# A nanobody interface on a Myxococcales response regulator

The site on this two-component system response regulator from Myxococcales poses a mixed chemical problem. A tryptophan and a short hydrophobic strand lie among arginines, lysines and glutamates, so a binder has to cover nonpolar surface while accommodating charges of both signs.

Target sequence: MSEKTVLIVDDDATFRQVLAGSLRRRGFKVLVAGSVEEGISEAEAWKPDYATVDLVMPGGGLALVEALVQSWPDMRVVVLTGFGSIATAVRAVKLGAVQYLTKPATAAQICAAFLDEEPPEEPAASAEPQNLSLDVLEWEHLQRVLDETGGNVSEAARRLDMHRRTLQRKLRRGAPHEGDRPLSEGGARSK

Starting nanobody sequence: QVQLVESGGGSVQAGGSLRLSCAASGSSLSLYDVGWYRQAPGKQRELVAAIRSNGETNYADFVKGRFTISRDNAKNTVYLQMNSLKPEDTAVYYCKAIPADTRNPDDPIGYWGQGTQVTVSS

Co-folded model of the target and the binder:
């Protein structure tokens, strides 16, 4: 009777399904919630040992972290956050979350965080391509922070620790094209 | 897979009692943890009481000993006995079943019934 229960709170149904399957394969009983309110209800019902909380949810993931930690102080809460939300993630840890991780996070990383262990070395656990353009990753990060600030470029620049003018230049350039990488040879390839 | 049907709702005067039933088909409820939830108009769905497959129970604080959750495996049914009802208990009551066994990661996380209305008049 020592099966541990994990509550996953995230409004992304696909992410919830994938993570739930991975945690079940690791022997956890898994509960899911798509909102802050559902998360509180499930925590009250089943008293899970662990929870993951997505900070970027309608209704405020940070408020959920506070409620979980105050009501169930033995629950170990791990925060999952998108790019550019480090200040909010630090706030969540100050409220009592045991750790934060950036998305995408693997079930192995989440389990290590629950137990205060070093994450396993996973050189290619998901077999994901490792040639993703840095420009694409940067663009997605900038867009996420800009959305979090409601389009406030000055606030976004402050959160990204860059000058406002620098952010404005990057936004004016626009989204990078996939495969838009300089080639060292074959300048006639495009024609 | 399990199908759940709630019954036993209705109208009652304050101070009265009702017994809700959550009858299951398609699978034995002995394999599930079961919870009763309620949702009043304009409010969030909230826990009322829960019973695990091993018989352990939990109750929301507002229950204050007025409600009792129980399980009858022979009838494949979970009950909610509600006593000393108050007008604020007026809501739609739902049961939810969650598999107690995590062996198959492709199983649905949980199953809901359609709900039964409880109305408590002053």
């Amino acid at each position: 009777m020592s099966e541990k229960t994990v509550l996953i709170v995230d409004d992304d149904a696909t992410f919830r399904q994938v993570l739930a399957g991975s945690l079940r394969r690791r022997g956890f009983k898994v509960l899911v919630a798509g909102s802050v309110e559902e998360g509180i209800s499930e925590a009250e019902a089943w008293k899970p040992d662990y929870a993951t909380v997505d900070l970027v949810m309608p209704g405020g993931g940070l408020a959920l972290v506070e409620a979980l930690v105050q009501s169930w102080p033995d629950m170990r809460v791990v925060v999952l956050t998108g790019f550019g939300s480090i200040a909010t993630a630090v706030r969540a840890v100050k409220l009592g979350a045991v750790q934060y991780l950036t998305k995408p996070a693997t079930a192995a990383q989440i389990c290590a965080a629950f137990l205060d262990e070093e994450p396993p070395e996973e050189p290619a656990a998901s077999a994901e391509p490792q040639n993703l353009s840095l420009d694409v990753l940067e663009w997605e990060h900038l867009q996420r922070v800009l959305d979090e600030t409601g389009g406030n470029v000055s606030e976004a620049a402050r959160r990204l620790d860059m000058h406002r003018r620098t952010l404005q230049r990057k936004l004016r350039r626009g989204a990078p094209h996939e495969g838009d990488r300089p080639l060292s040879e074959g300048g006639a390839r495009s024609k | 897979q399990v199908q759940l049907v709630e019954s036993g709702g209705g109208s009652v005067q304050a101070g009265g009692s009702l017994r809700l039933s959550c009858a299951a088909s398609g699978s034995s409820l002995s394999l599930y943890d079961v919870g009763w939830y309620r949702q009043a108009p304009g409010k969030q769905r909230e826990l009322v009481a829960a019973i695990r497959s091993n018989g352990e129970t939990n109750y929301a604080d507002f229950v204050k000993g007025r409600f009792t959750i129980s399980r009858d495996n022979a009838k494949n049914t979970v009950y909610l006995q509600m006593n000393s009802l108050k007008p604020e208990d007026t809501a739609v009551y739902y049961c939810k079943a969650i598999p107690a066994d995590t062996r198959n990661p492709d199983d649905p996380i949980g199953y809901w019934g359609q709900g039964t209305q409880v109305t408590v008049s002053s």

Numbering is sequential along each chain and follows no antibody scheme. All structures and binding effects here come from computation rather than measurement. Each trial applies script-chosen substitutions to the running best, initially the starting nanobody.

## The binder loops facing target Lys29, Trp46 and Arg24

Trial 1 makes Asp33→Tyr + Pro105→Glu. In the binder's CDR1, Asp33 forms a salt bridge with target Lys29 and rests against Trp46. In CDR3, Pro105 lies against target Gly21, Arg24 and Arg25, with a backbone hydrogen bond to Arg24. The variant ranks far worse. It has no reliable predicted pose, so its contacts are unknown, but losing both a charge pair and the proline ring may be responsible.

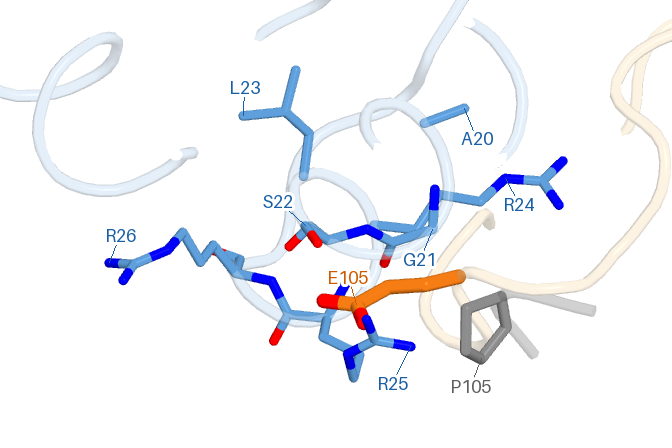
Pro105→Glu is overlaid on the earlier pose beside target Gly21, Arg24 and Arg25, with the old side chain gray, the new one orange and target residues blue. Here and below, any dashes link polar atoms that lie close in one sampled model; the text follows the consensus of the predictions, so the two can differ.

Trial 2 combines Asn58→Gln + Asp107→Tyr. Asn58 in CDR2 hydrogen-bonds to the backbone of target Ala45, while Asp107 in CDR3 has a backbone hydrogen bond to target Arg24. This pair also ranks far worse and cannot be placed with confidence. Glutamine may overreach its partner, or tyrosine may remove a useful negative charge near the arginine.

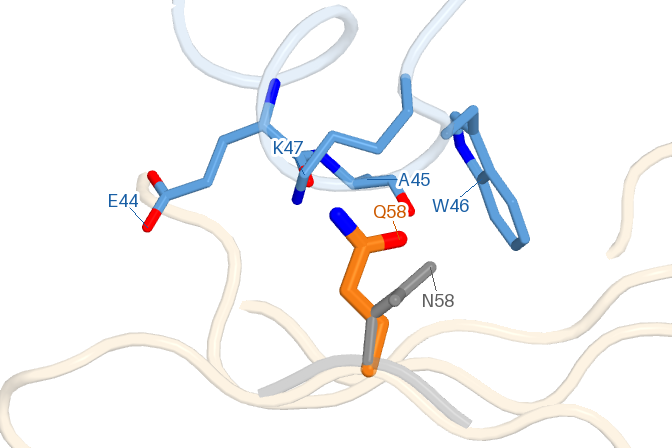
Asn58→Gln is overlaid on the earlier pose near target Glu44, Ala45, Trp46 and Lys47.

Trial 3, Ala100→Tyr + Asp106→Ala, changes CDR3 residues that only graze target Lys29 and Arg24, respectively. The result ranks far worse, with no dependable pose. Such faint original contacts do not explain the loss, though an altered loop shape could.

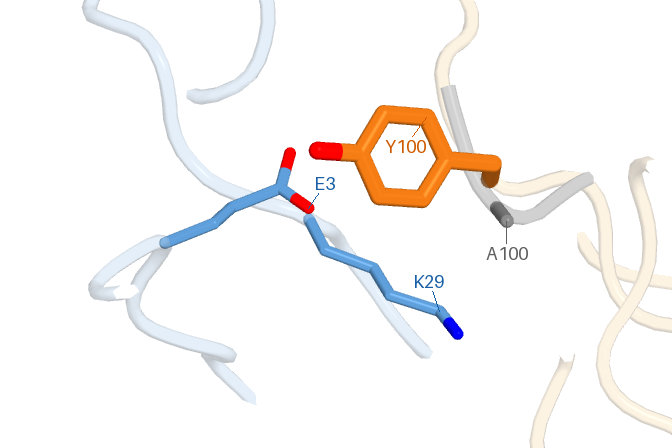
Ala100→Tyr is superimposed on the earlier pose with target Glu3 and Lys29.

In trial 4, Asp33→Met + Pro99→Arg replaces the salt-bridge partner of target Lys29 and a CDR3 proline that brushes the same lysine. The design ranks far worse, and its placement is uncertain. Removing an acid while adding a base plausibly turns attraction to the lysine into repulsion.

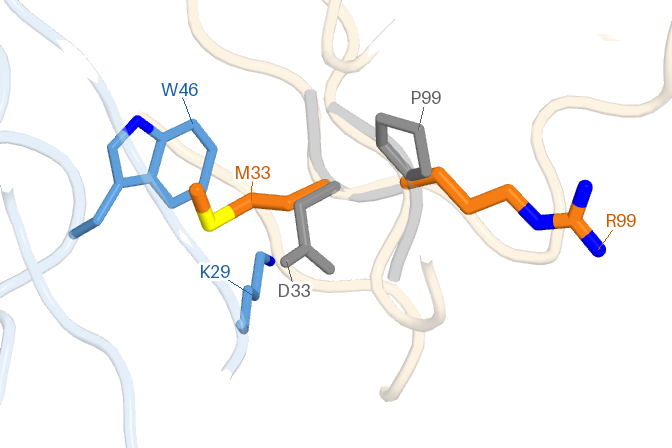
Asp33→Met + Pro99→Arg is laid onto the earlier pose beside target Lys29 and Trp46.

Trial 5 introduces Asp33→Ser + Pro105→Thr, putting small hydroxyl side chains at the contacts with target Lys29 and the Arg24 helix. It ranks far worse, and no clear pose emerges. Since small replacements fare poorly here, as larger ones do in trial 1, lost charge or loop rigidity seems a likelier cause than crowding alone.

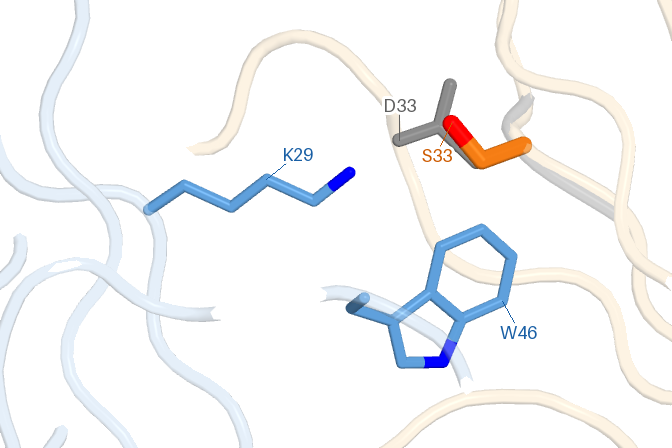
Asp33→Ser is overlaid on the earlier pose next to target Lys29 and Trp46.

Trial 6 tests Ala50→Val + Pro105→Val. Ala50 in CDR2 sits against target Trp46, and Pro105 covers the target helix around Arg24. The variant ranks worse and lacks a trustworthy pose. Both positions stay nonpolar, which suggests a problem of shape: valine takes more room than alanine and cannot constrain the backbone as proline does.

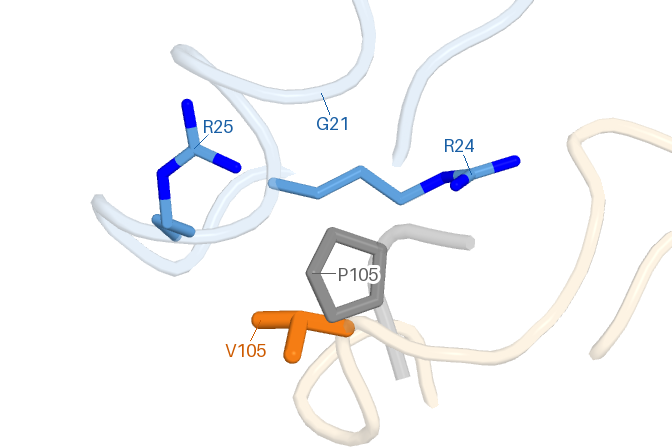
Pro105→Val is shown with target Gly21, Arg24 and Arg25.

Trial 7 pairs Ile51→Val + Asp107→Asn. Ile51 in CDR2 has only marginal contact with target Trp46, and Asp107 makes its backbone hydrogen bond to target Arg24. The pair ranks far worse, leaving the pose unresolved. Asparagine could keep a backbone bond, so the missing charge is a possible cause, although shortening Ile51 may also disturb the nanobody's own packing.

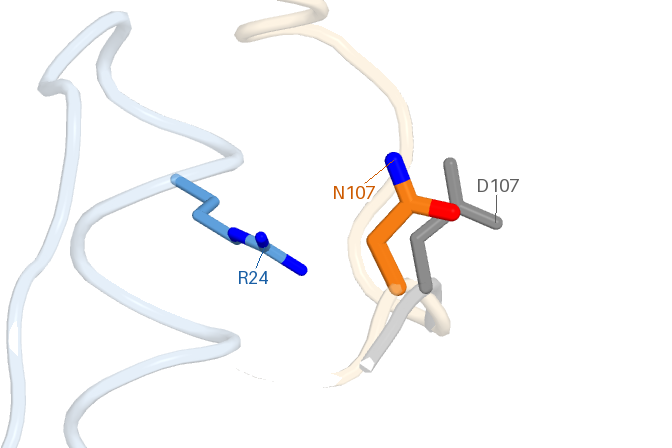
Asp107→Asn is superimposed on the earlier pose beside target Arg24.

## The target's hydrophobic strand and neighboring helix

Trial 8 makes Ile51→Lys + Ile109→Pro. Whereas binder Ile51 hardly reaches target Trp46, Ile109 in CDR3 nestles against Leu31 and Val32 of the target strand. The design ranks worse, with no reliable placement. Proline may distort the loop over the strand, and lysine may put a charge where the nanobody fold prefers a hydrocarbon.

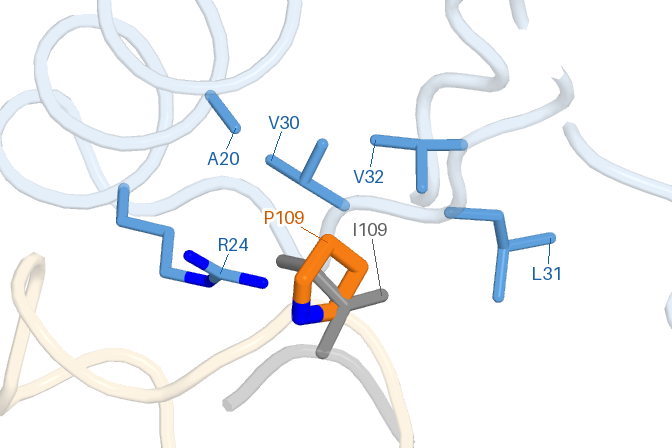
Ile109→Pro appears with target Ala20, Arg24, Val30, Leu31 and Val32.

Pro105→Val + Ile109→Ala, in trial 9, alters the CDR3 contacts with both the target's Arg24 helix and its strand. This combination ranks far worse, and its contacts cannot be assigned. Alanine is probably too short to cover target Leu31 and Val32. The milder loss in trial 6, which shares Pro105→Val, fits that reading without proving it.

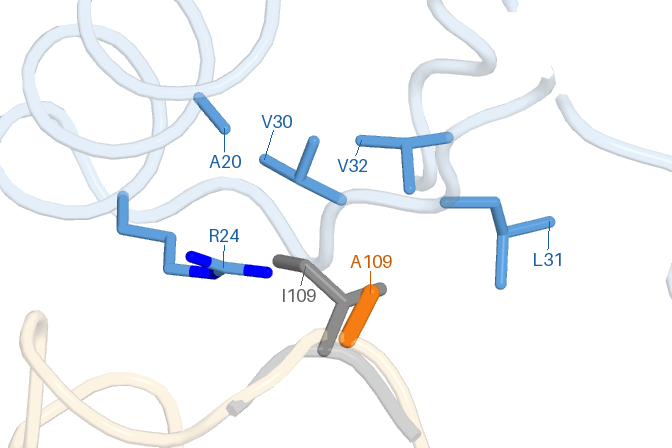
Ile109→Ala is drawn among target Ala20, Arg24, Val30, Leu31 and Val32.

Trial 10 introduces Val34→Asp + Pro105→Asp. Val34 in CDR1 just skims target Trp46, while Pro105 lies against target Arg24 and Arg25. The variant ranks far worse and has no convincing pose. Any attraction to the arginines is apparently outweighed, perhaps by loss of the proline or by an acid at position 34, which usually faces a nanobody's core.

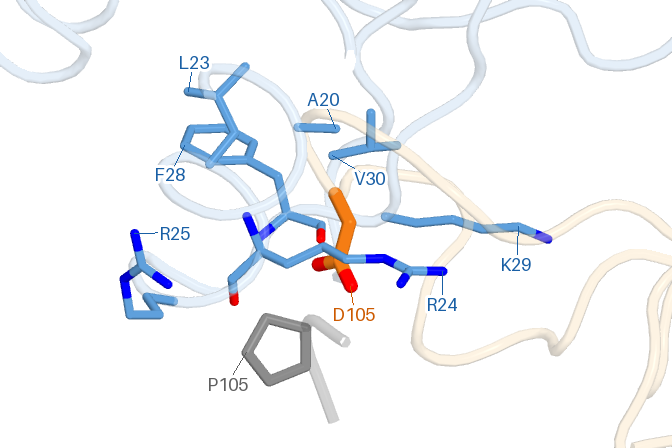
Pro105→Asp is laid onto the earlier pose near target residues including Arg24, Arg25 and Phe28.

In trial 11, Asp33→Glu + Ile109→Met lengthens the acid paired with target Lys29 and changes the hydrophobic residue on target Leu31 and Val32. It ranks worse, again without a secure pose. Charge and nonpolar character are both preserved, so reach or branching probably matters at one or both positions.

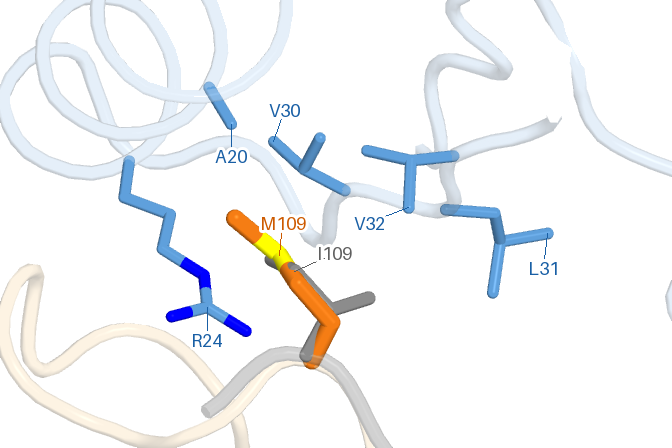
Ile109→Met is shown beside target Ala20, Arg24, Val30, Leu31 and Val32.

Trial 12 applies Thr102→Lys + Pro105→Thr to CDR3, where Thr102 touches target Phe28 and Pro105 meets the adjacent helix. The result ranks far worse, and its binding geometry is uncertain. A new positive charge near target Arg24 and Lys29 may compound the loss of the proline.

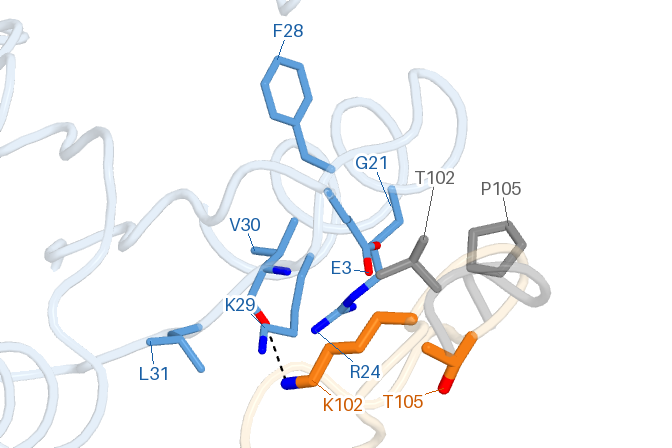
Thr102→Lys + Pro105→Thr appears with target residues including Gly21, Arg24, Phe28 and Lys29.

## The surroundings of target Trp46 and the flanks of CDR3

Trial 13 makes Arg52→Trp + Asp107→Glu. Arg52 in CDR2 lies against target Trp46 and hydrogen-bonds to its backbone, close to the like charge of target Lys29. Asp107 has the backbone bond to target Arg24. The variant ranks better and becomes the running best.

Trp52 keeps the contact with target Trp46 without the hydrogen bond, Glu107 retains the bond to Arg24, and binder Thr102 gains contact with target Gly27. Relieving repulsion from Lys29 while supplying an aromatic surface is a likely explanation. Glu107 also keeps the charge that tyrosine and asparagine remove, but the two substitutions' contributions cannot be separated.

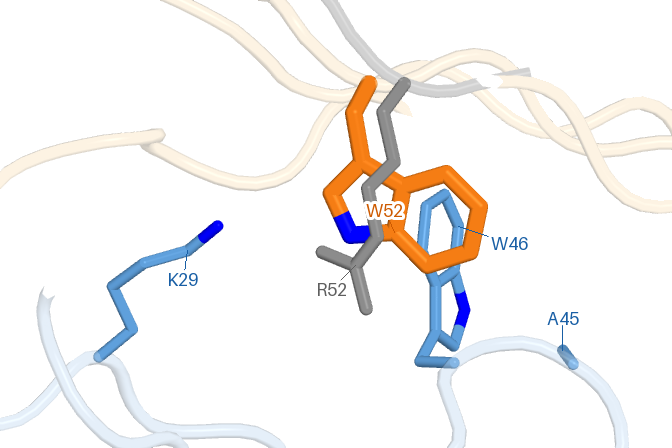
Arg52→Trp is shown with target Lys29, Ala45 and Trp46.

Trial 14 adds Asp101→Thr + Ile109→Val. In the running best, Asp101 of CDR3 grazes target Glu3, and Ile109 contacts target Ala20, Arg24, Val30, Leu31 and Val32. This design ranks better, and both substitutions carry forward.

Thr101 makes no persistent target contact, while Val109 still covers Leu31 and Val32 on the strand. Binder Pro108 gains a backbone hydrogen bond to target Arg24, and Thr102 loses its packing against target Gly27 and Phe28. Valine keeps the β-branching that proline, alanine and methionine lack, and its smaller size may let the loop settle differently. Removing an acid near target Glu3 could also help.

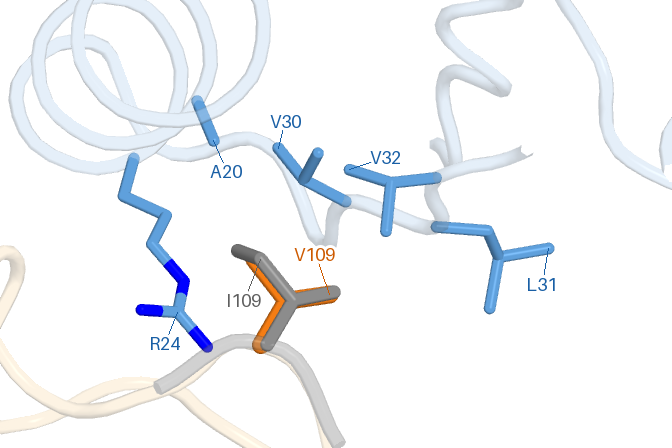
Ile109→Val is drawn with target Ala20, Arg24, Val30, Leu31 and Val32.

Trial 15 tests Leu31→Asp + Gly110→Asp, in the binder's CDR1 and CDR3, where neither original residue consistently touches the target. The pair ranks better and gives the new running best. Asp31 still has no steady contact, and Asp110 only brushes target Val32, so the contacts do not explain the gain. Longer-range attraction to the target's basic residues or a less flexible CDR3 may contribute.

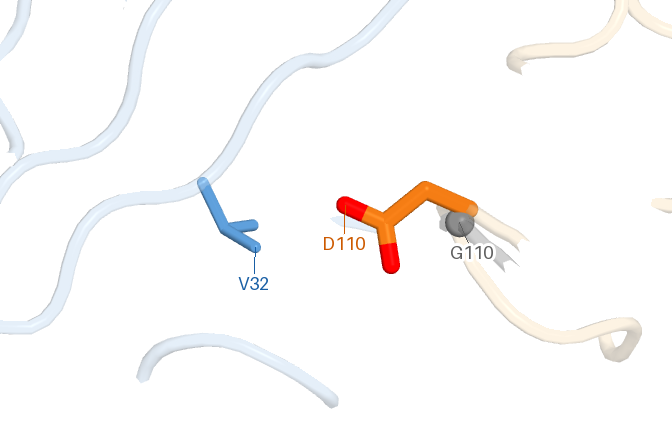
Gly110→Asp is shown beside target Val32.

Trial 16 combines Asp33→Thr + Ile98→Val. Asp33 still pairs with target Lys29 and touches Trp46, while Ile98 in CDR3 spans target Leu31 and Trp46. The variant ranks far worse and is not kept. No reliable pose is found, but a lost salt bridge would fit the other neutral replacements of Asp33, and the shorter valine may leave a packing gap.

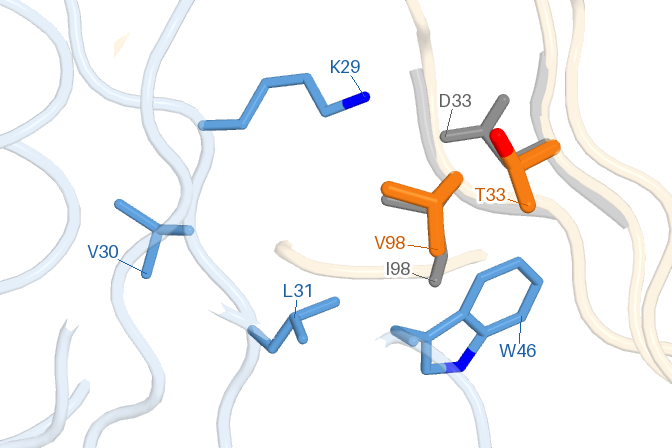
Asp33→Thr + Ile98→Val is overlaid on the earlier pose with target Lys29, Val30, Leu31 and Trp46.

## The complete interface

The overall best is the design from trial 15, carrying Leu31→Asp + Arg52→Trp + Asp101→Thr + Asp107→Glu + Ile109→Val + Gly110→Asp. It ranks far better than the start, and its interface is predicted with moderate confidence.

Final sequence: QVQLVESGGGSVQAGGSLRLSCAASGSSLSDYDVGWYRQAPGKQRELVAAIWSNGETNYADFVKGRFTISRDNAKNTVYLQMNSLKPEDTAVYYCKAIPATTRNPDEPVDYWGQGTQVTVSS

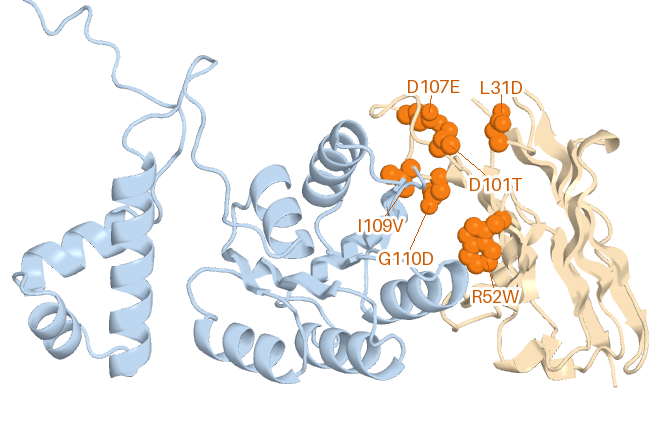
The final complex has the target in pale blue and the binder in pale orange, with side chains that differ from the start as orange spheres.

Because every trial changes two residues, preferences at single positions remain inferences. Around target Trp46 and Lys29, the predictions favor a short acid at binder position 33 alongside nonpolar packing from a small Ala50, an aromatic Trp52 and Ile98. Binder Asn58 hydrogen-bonds to the backbone of target Glu44 and Ala45. Binder Tyr37 and Lys96, neither of them varied, engage target Glu42 through a hydrogen bond and a salt bridge, respectively.

Along the target's basic helix, the predictions favor proline at binder position 105 and acids at 106 and 107. In the final model, Pro105, Glu107 and Pro108 make backbone hydrogen bonds to target Arg24, and Asp106 forms a salt bridge with target Arg25. The target strand suits a compact, β-branched hydrophobic residue such as valine at binder position 109.

The predictions disfavor replacing binder Asp33 or Pro105, neutralizing position 107, placing positive charge near target Lys29 and Arg24, and putting charged side chains at binder positions 34 and 51, which probably support the fold.